The surface this binder covers belongs to an Mlp lipoprotein family protein from Borrelia, and the chain shown may be only one domain of it. It is a mixed surface, built from several helices and the loops between them. Greasy side chains and aromatic rings lie close to charged groups of both signs, so a binder has to offer nonpolar bulk in some places and the right charge in others.

Every structure described here was modelled, and every verdict on binding is a prediction read from the modelled interface; nothing was measured.

The target chain reads: MNKLIILLIIILILSSCKEHSKTPKNTQNFTDNSTTHNEPTKIDDTNIKFNVLHKALQNTIEYLKRTRSNELQNNQENRYNQFFEWILKHPNKQKELANSFTTVYNFLQDKQKKNANNSNLNTYINNALTCQEHNSNPTLNKKLPEKCHKQYNSDSTYNTINFDLIAYFFKNMILVITTEPEINTNINEKIFNSLKAEFINTTITDSHINGLISRWQD

The binder, a 91-residue minibinder, started as: MFKEFEEALDEVLEENPEYPEDKKERLKELVKEILSHMSKDPEFLQDGEFYLKRAIKFLAEGKMTPEEAIKMLEEFLEYLKKVEEEEKKKQ

The two are predicted to dock like this:
């Protein structure tokens, strides 16, 4: 009994932090680089990735404003706005955040092209939020829009509700922004580092990014 | 799943004996009370999972102090109580 309970506790904790060492640790920084010297020009799409991320989060906060408690919703919006006012003044941090978002961006773009090729990525993400809003609102749940039945996964891990994996991921990123402890004066840099960590922790089985990528059923 | 949150917190607190005892007890109270509210609404279940996992994970990783975790969970509990109070007024 006690060994089984301890094992379950270890499994829960390992589900949060397990095997984070499976990501190859590129500990070498031979800095060769490299830059440079007659290399082919690479297209820098960090501005595109940052704009997709920013738009997705903006649409998510607008969705949250329409759903529950105005008091919690207003507090979330104020903290969100404070963070984005700050990061928009820091182009290098925008690039770092966009680069960390690459795995999510590529995953969602692949799914958008497979499931909604006649659309674009921003619309695909926003449709996921619209579908989740219908699932969350009793007065709207009478009939889901046709676009919701074919493009988006529900996660059967929660027996009581279906939810859209894209919407759930971005809702959790809003919560990362709005739940950073307010104890100190560098909250925006802590939020920035927390978002980067959430975008790159692909090896932790109970991470938010694995909640999107590993739960997806084609 | 609910037992798993309390058991995970207990493991983290056992691994951090230097935490003040009043903070350890407050964390246990908060987790238990939040769990008692989570069964009332499917969205509370999802949000509660986020807040409880974040608190326990960041405590375990040393990324959050007991004081920071307490403040975050207290703000969420206040939110849960407000939503429940508003729903009772609609009866």
């Amino acid at each position: 009994m006690n060994k089984l309970i301890i094992l379950l506790i270890i499994i829960l904790i390992l589900s949060s932090c397990k095997e984070h060492s499976k990501t190859p640790k590129n500990t070498q920084n031979f800095t060769d680089n490299s830059t440079t010297h007659n290399e082919p020009t690479k297209i820098d799409d960090t501005n595109i990735k940052f704009n997709v991320l920013h738009k997705a989060l903006q649409n998510t906060i607008e969705y949250l404003k329409r759903t529950r408690s105005n008091e919690l919703q207003n507090n979330q919006e104020n903290r969100y706005n404070q963070f984005f006012e700050w990061i928009l003044k820091h182009p290098n941090k925008q690039k770092e955040l966009a680069n960390s978002f690459t795995t999510v961006y590529n995953f969602l773009q692949d799914k958008q092209k497979k499931n909604a090729n006649n659309s674009n990525l921003n619309t695909y993400i926003n449709n996921a939020l619209t579908c989740q809003e219908h699932n969350s609102n009793p007065t709207l749940n009478k009939k889901l829009p046709e676009k919701c039945h074919k493009q988006y996964n529900s996660d059967s891990t929660y027996n009581t509700i279906n939810f859209d994996l894209i919407a759930y991921f971005f809702k959790n990123m809003i919560l990362v922004i709005t739940t950073e402890p307010e104890i100190n004066t560098n909250i925006n840099e802590k939020i920035f580092n927390s978002l980067k960590a959430e975008f790159i922790n692909t090896t932790i089985t109970d991470s938010h990014i694995n909640g999107l990528i590993s739960r997806w059923q084609d | 799943m609910f037992k798993e949150f309390e058991e995970a917190l207990d493991e983290v607190l056992e691994e951090n004996p230097e935490y003040p005892e009043d903070k350890k007890e407050r964390l246990k109270e908060l987790v238990k009370e939040i769990l008692s509210h989570m069964s009332k609404d499917p969205e509370f279940l999802q949000d509660g999972e986020f807040y409880l996992k974040r608190a326990i994970k960041f405590l375990a990783e040393g990324k959050m102090t007991p004081e920071e975790a307490i403040k975050m969970l207290e703000e969420f509990l206040e939110y849960l109580k407000k939503v429940e109070e508003e729903e009772k007024k609609k009866q």

In that starting design, the binder's helix 3 made most of the contacts. F50 sat against the target's N172, L175, V176 and H208, with Y51 beside it on L175 and T179. Around them were charged partners: the binder's E43 with the target's R68 and K171, D47 with K171, K53 with D206, and R54 with E180. Q46 lay against F163 and Y168. Helix 4 added E68 on P181 and I183, M72 on T179, Y79 on L72, and E87 paired with R68. The loop before it placed M64 on P181. This design was the first reference, and each variant was compared with the reference of its moment.

## Variant 1: E43A and R54P

The first variant carried two changes in helix 3, E43A and R54P. It seems that the pair, placed in the reference, was strongly unfavorable to predicted binding. In the reference, E43 formed salt bridges with the target's R68 and K171, while R54 paired with E180 and hydrogen-bonded to T179. The model gave no reliable placement for the variant, so its new contacts can't be read. A likely reason is that both changes removed a charge that had an opposite partner on the target. The two were never separated, and the reference stayed as it was.

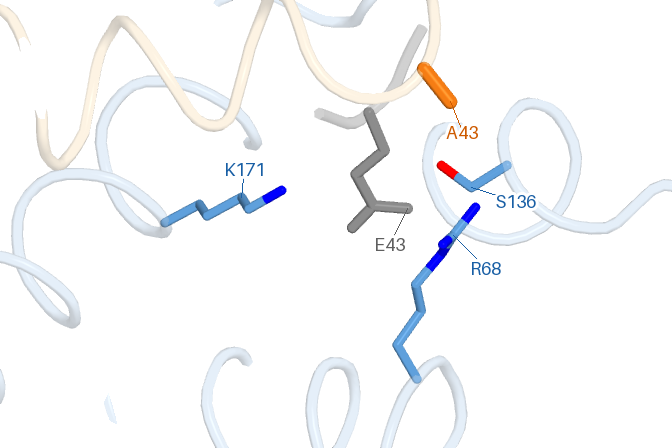
E43A modelled on the earlier design's pose, with the old side chain in gray, the new one in orange and the target's R68, S136 and K171 in blue. Only one of the repeated predictions is pictured each time, with dashes for its possible hydrogen bonds; the discussion ignores those that don't recur across predictions.

## Variant 2: E68V and M72S

Next came two changes in helix 4, E68V and M72S. Following them, the modelled complex showed badly impaired binding. E68 had rested on the target's P181 and I183, and M72 on T179. Again the model did not commit to a placement, so we can only reason from what was there before. Serine is much smaller than methionine and more polar, which probably cost contact at T179. How much E68V contributed is unknown. The reference was kept.

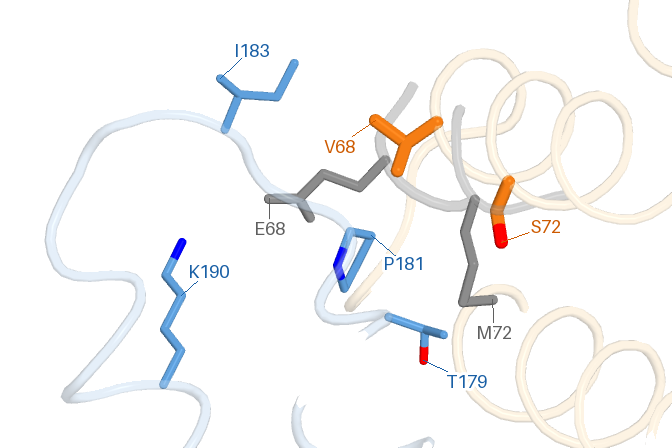
E68V and M72S beside the target's T179, P181, I183 and K190.

## Variant 3: Y51F and R54L

This variant returned to helix 3 with Y51F and R54L. So, the variant versus the reference: it was predicted to bind much more weakly. Y51 had lain against L175 and T179, and R54 had held E180 through a salt bridge and T179 through a hydrogen bond. No dependable pose came back. Leucine has no charge to offer E180, and that loss may explain part of the drop. Y51F removed only a hydroxyl, and its share can't be told apart. The reference did not move.

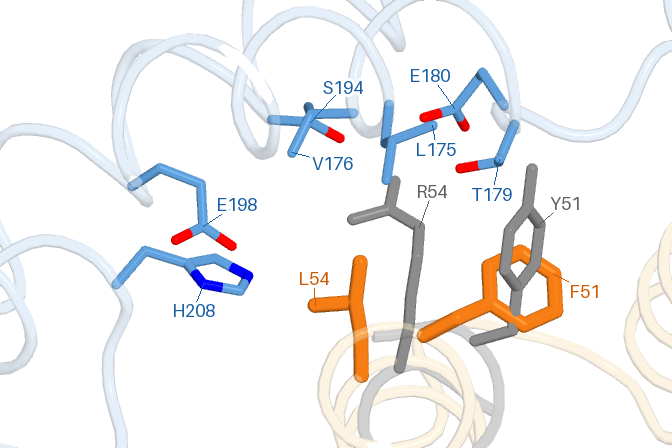
Y51F and R54L modelled on the earlier design's pose, near the target's L175, V176, T179, E180, S194, E198 and H208.

## Variant 4: F50L and K53E

Here the changes were F50L and K53E, both in helix 3. Note the outcome: together they were expected to weaken the complex with the target by a wide margin. F50 had touched N172, L175, V176 and H208, and K53 had formed a salt bridge with D206. The variant's own contacts could not be trusted. K53E put a negative charge where a positive one had faced the target's acidic D206, so repulsion is a reasonable inference. F50L also gave up an aromatic ring, and the result does not say which change mattered more. The reference stood.

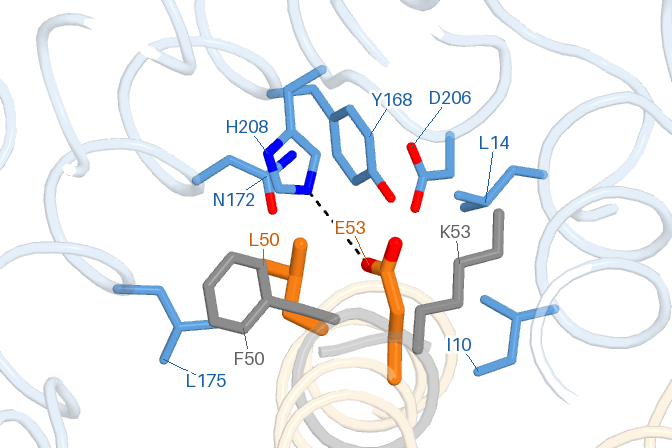
F50L and K53E near the target's I10, L14, Y168, N172, L175, D206 and H208.

## Variant 5: E87K

This was a single change near the end of helix 4, E87K. For this variant, the predicted strength of binding persisted, about level with the reference. E87 had made a salt bridge with the target's R68. K87, now carrying the same sign of charge as R68, held no steady contact with the target. The pose shifted, though, and the binder's D47 picked up a salt bridge with R68. That new pairing may have made up for the lost one. A tie was not enough to replace the reference, so E87 remained.

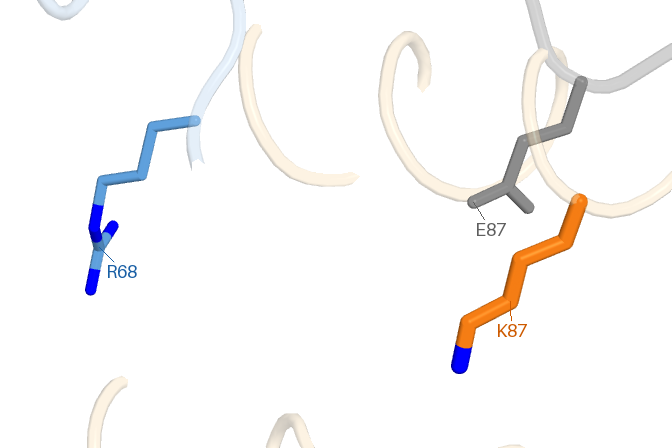
E87K beside the target's R68.

## Variant 6: Q46E and F50Y

Two helix 3 positions changed here, Q46E and F50Y. It seems that the combination was strongly unfavorable to predicted binding when placed in the reference. Q46 had touched the target's F163 and Y168, and F50 had covered N172, L175, V176 and H208. The modelled pose was too uncertain to read. Tyrosine keeps the ring of phenylalanine but adds a polar hydroxyl, which may suit the nonpolar L175 and V176 less well. Q46E added a negative charge at the same time, so neither change can be blamed alone. The reference was unchanged.

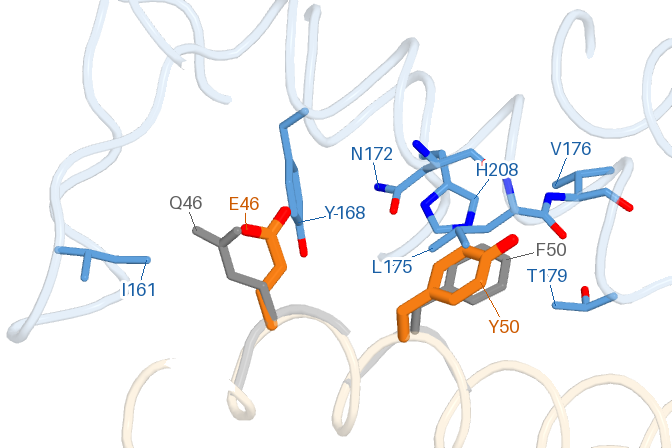
Q46E and F50Y modelled on the earlier design's pose, near the target's I161, Y168, N172, L175, V176, T179 and H208.

## Variant 7: Q46R and M72I

Position 46 came up again, this time as Q46R, together with M72I in helix 4. Following these changes, the modelled complex showed badly impaired binding. The old contacts were Q46 with F163 and Y168, and M72 with T179. The new ones were not resolved. Arginine brought a full charge to a spot where glutamine had met two aromatic residues, which may have been a poor exchange. M72I stayed nonpolar, and the contacts alone don't explain what it did. The reference carried on.

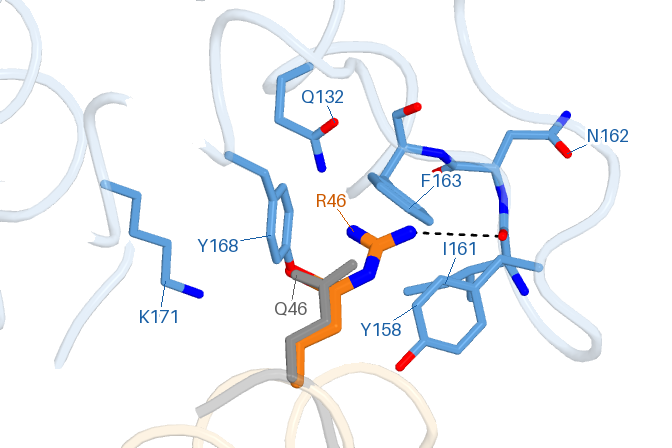
Q46R near the target's Q132, Y158, I161, N162, F163, Y168 and K171.

## Variant 8: Q46H

Now position 46 was changed alone, to histidine: Q46H. So, the variant versus the reference: the variant was predicted to bind tighter. H46 kept its place against the target's Y168, though the contact with F163 was gone. The pose shifted, and K53 lost its salt bridge with D206, so the gain came despite a loss elsewhere. A plausible reason is that histidine's aromatic ring suits the aromatic Y168 better than glutamine's side chain did. The design with H46 became the new reference.

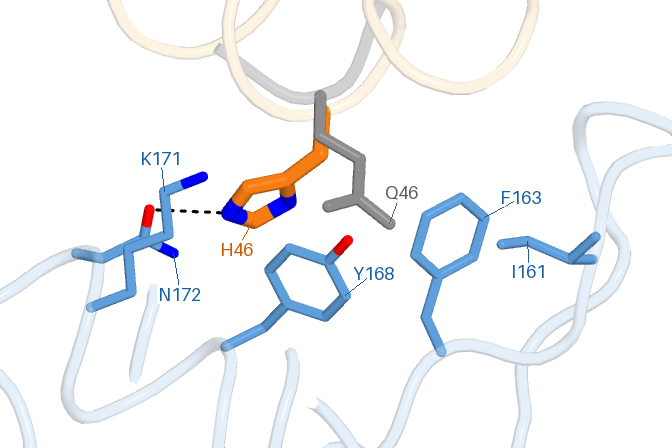
Q46H near the target's I161, F163, Y168, K171 and N172.

## Variant 9: E75L

A single change in helix 4 followed, E75L. Note that it was expected to weaken the complex with the target greatly. In the reference, E75 had only a marginal contact with the target's N75. The model offered no settled placement for L75. Such a slight contact does not explain so large a loss, and nothing else in the modelled interface accounts for it. E75 stayed in the reference.

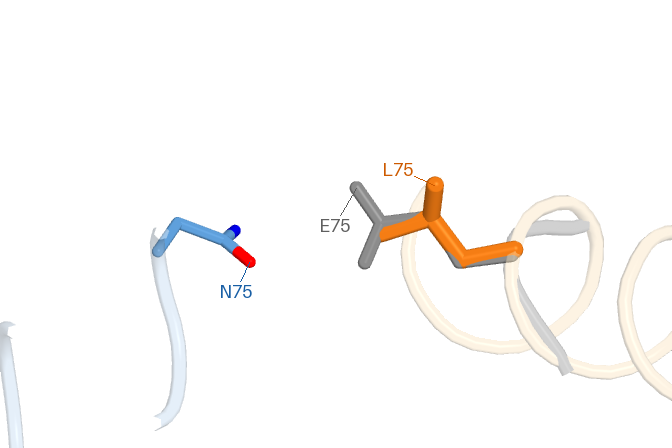
E75L modelled on the earlier design's pose, beside the target's N75.

## Variant 10: E25K and E68Q

This variant paired E25K in helix 2 with E68Q in helix 4. For it, the predicted strength of binding grew. Residue 25 had no steady contact with the target before or after. Residue 68 stayed against I183 in both forms. What changed was nearby: as the pose shifted, the binder's Y79 gained a hydrogen bond to the backbone of R68 and a contact with Q73, and E86 gained a hydrogen bond to S69. Those additions may account for the gain, but they can't be assigned to either change. Both K25 and Q68 went into the new reference.

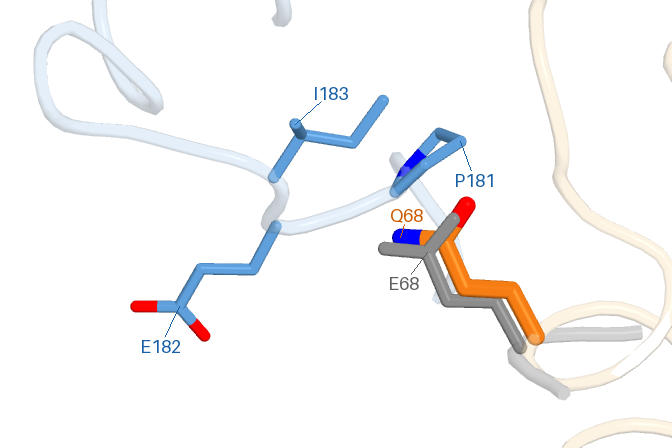
E68Q near the target's P181, E182 and I183.

## Variant 11: E87R

Position 87 returned as E87R. It seems that this change was strongly unfavorable to predicted binding in the current reference. Like lysine earlier, R87 had no steady contact with the target, and the salt bridge from E87 to R68 was gone. D47 again gained a salt bridge with R68, but this time D41 and E43 lost theirs. Losing those pairings may be part of the reason. Why arginine fared so much worse than lysine is not settled by the contacts, especially as the two were tried in different references. E87 was retained.

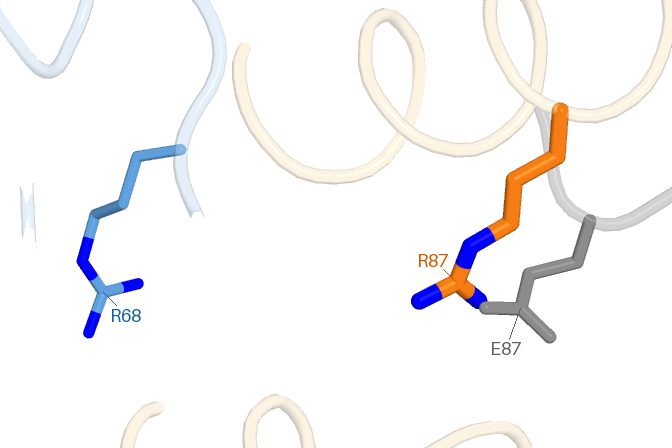
E87R beside the target's R68.

## Variant 12: H46N and Q68E

Two adopted residues were altered here: H46N, and Q68E, which restored the original glutamate. Following these changes, the modelled complex showed badly impaired binding. H46 had touched F163 and Y168 and hydrogen-bonded to N172. N46 kept Y168 and N172 but lost F163. E68 stayed on I183, just as Q68 had. Elsewhere, D41 lost its salt bridge with R68 and Y51 its hydrogen bond to Q76. Asparagine is smaller than histidine and has no ring, which may explain the lost contact with F163. The shares of the two changes remain unknown, and H46 and Q68 stayed.

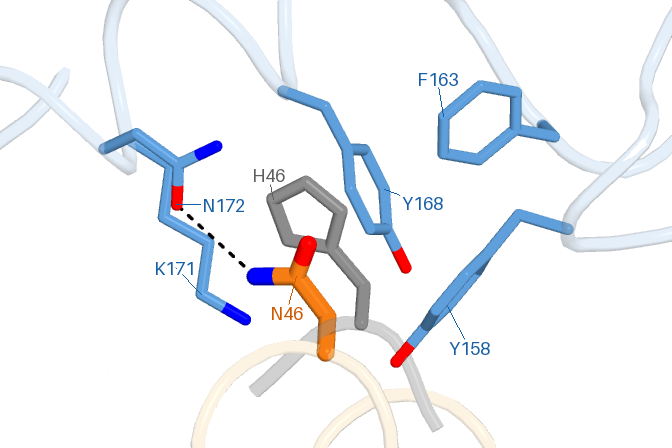
H46N near the target's Y158, F163, Y168, K171 and N172.

## Variant 13: D47Q and R54F

Helix 3 was changed at two charged positions, D47Q and R54F. So, the variant versus the reference: it was predicted to bind much more weakly. D47 had a salt bridge with the target's K171, although it also sat near the like-charged E71. R54 held E180 by charge and hydrogen-bonded to T179 and the backbone of V176. The variant's pose was not reliable. Neither glutamine nor phenylalanine carries a charge, so both salt bridges were probably forfeited. The reference kept D47 and R54.

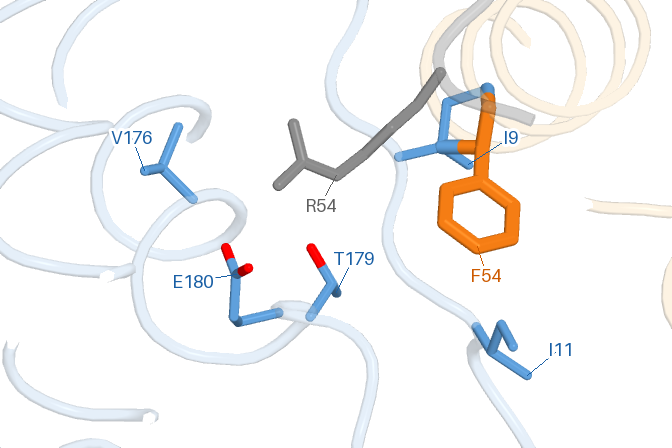
R54F near the target's I9, I11, V176, T179 and E180.

## Variant 14: P42A and K63R

The next pair was P42A, at the start of helix 3, and K63R, in the loop before helix 4. Note that together they were expected to strengthen the complex with the target. P42 had made only slight contact with T160 and F163, whereas A42 settled against I161 and F163. K63 had been near P181 and I183 without much contact, and R63 formed a salt bridge with the target's E180. That added pairing of opposite charges is one likely source of the gain, though the alanine may have helped too. Both changes entered the reference.

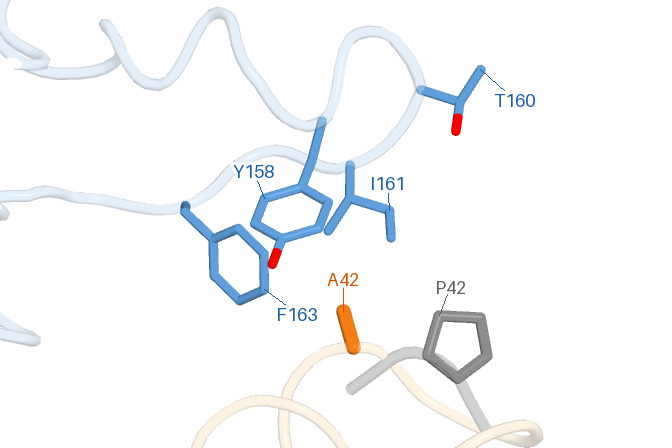
P42A near the target's Y158, T160, I161 and F163.

## Variant 15: E4S and M64D

This variant combined E4S in helix 1 with M64D in the loop. For it, the predicted strength of binding shrank by a wide margin. E4 had only grazed I10, and S4 had no steady contact. M64 had rested firmly on P181, while D64 made only a faint contact there. The pose shifted, and the target's R68 lost both its salt bridge with D41 and its contact with F44. Swapping a nonpolar side chain for a charged one probably weakened the hold on P181, but E4S was never tested apart from it. The reference was kept.

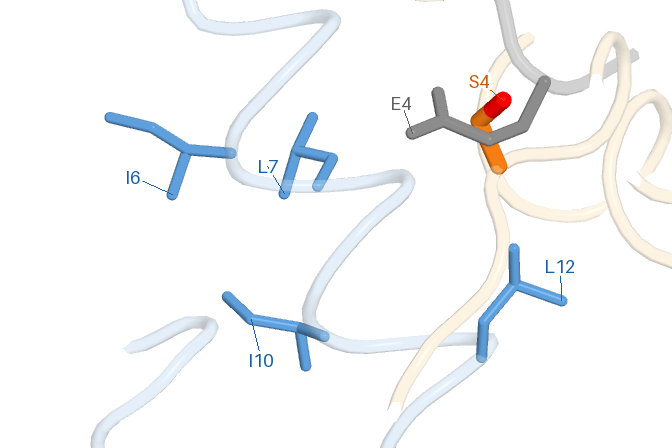
E4S near the target's I6, L7, I10 and L12.

## Variant 16: F2T and E43N

The changes here were F2T in helix 1 and E43N in helix 3. It seems that the pair was unfavorable to predicted binding, a plain loss rather than a drastic one. F2 had lain against the target's I6, and T2 had no steady contact. E43 had paired with R68 and hydrogen-bonded to Q132 and S136; N43 had only a hydrogen bond to Y168. A42 also lost I161 and F163. Asparagine has no charge for R68, a probable part of the cost. F2 and E43 remained in place.

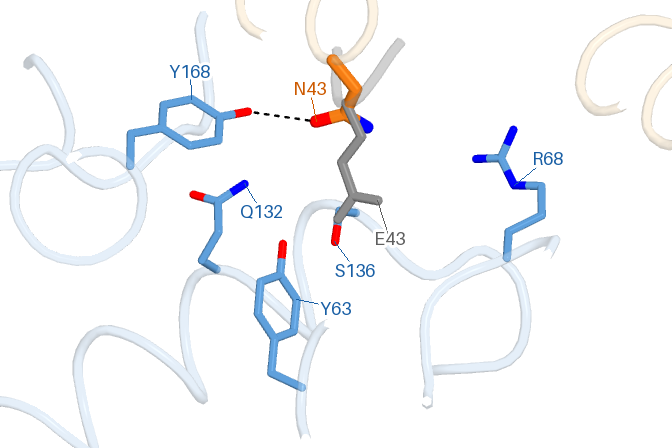
E43N near the target's Y63, R68, Q132, S136 and Y168.

## Variant 17: Q68F and Y79V

Helix 4 was changed twice, with Q68F and Y79V. Following these changes, the modelled complex showed impaired binding, again a plain loss. Q68 had touched I183, and F68 moved to P181. Y79 had hydrogen-bonded to the backbone of R68 and lain against E71, while V79 had little more than a brush with S69. Valine is smaller and has no hydroxyl, so it could not supply that hydrogen bond. E43 gained one to Y63, evidently without making up the difference. The reference stood.

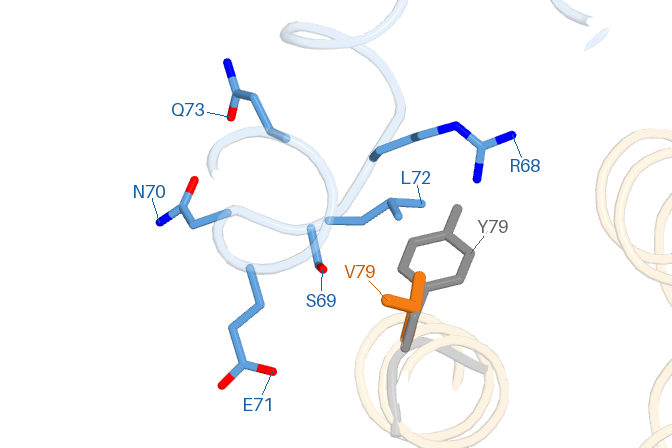
Y79V near the target's R68, S69, N70, E71, L72 and Q73.

## Variant 18: Y51M and I56V

This variant joined Y51M and I56V, both in helix 3. So, the variant versus the reference: it was predicted to bind more weakly, by a plain margin. Y51 had touched L175 and T179 and hydrogen-bonded to Q76. M51 kept the first two contacts and lost the third. Residue 56 had no steady contact in either form. Methionine has no hydroxyl, and the missing hydrogen bond is a likely contributor. Y51 and I56 were kept.

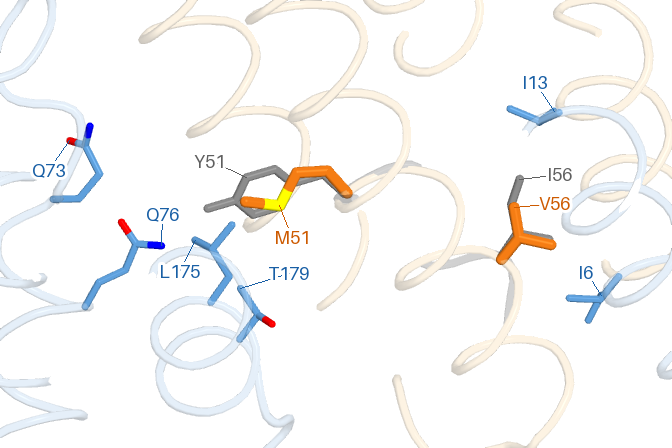
Y51M and I56V near the target's I6, I13, Q73, Q76, L175 and T179.

## What this target wants

The overall best was therefore the reference set at variant 14, predicted to bind far better than the starting design. It carried E25K, P42A, Q46H, K63R and E68Q.

The final binder sequence: MFKEFEEALDEVLEENPEYPEDKKKRLKELVKEILSHMSKDAEFLHDGEFYLKRAIKFLAEGRMTPEQAIKMLEEFLEYLKKVEEEEKKKQ

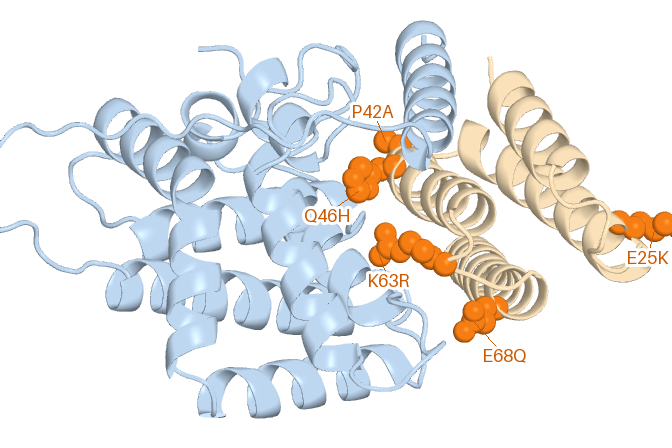
The whole final complex, with the target in pale blue, the binder in pale orange and the side chains that differ from the start as orange spheres.

The predictions favor a binder whose helix 3 carries the center of the interface. An aromatic, nonpolar residue belongs at 50, against the target's L175 and V176; leucine and tyrosine both came with large losses, though always beside another change. Tyrosine looks best at 51, with the same caution about pairs. At 46, histidine is the clearest lesson, because it gained when changed alone, while glutamate, arginine and asparagine all fell in pairs.

Charge should match its partner. The predictions favor a positive residue at 54 for E180, since proline, leucine and phenylalanine all did badly there, again in pairs. They also favor a positive residue at 53 for D206, and negative ones at 43 for R68 and at 47 for K171. Position 87 is less clear: lysine was tolerated and arginine was not, so glutamate is the safer choice.

Around this center, arginine at 63 and alanine at 42 came in together with a gain, as did glutamine at 68 and lysine at 25. Methionine at 64 and 72 and tyrosine at 79 also look worth keeping. What to avoid is reversing or removing a paired charge in helix 3, or putting a small polar or charged side chain where methionine touches the target at 64 and 72. E75 deserves caution too, for reasons the contacts don't reveal.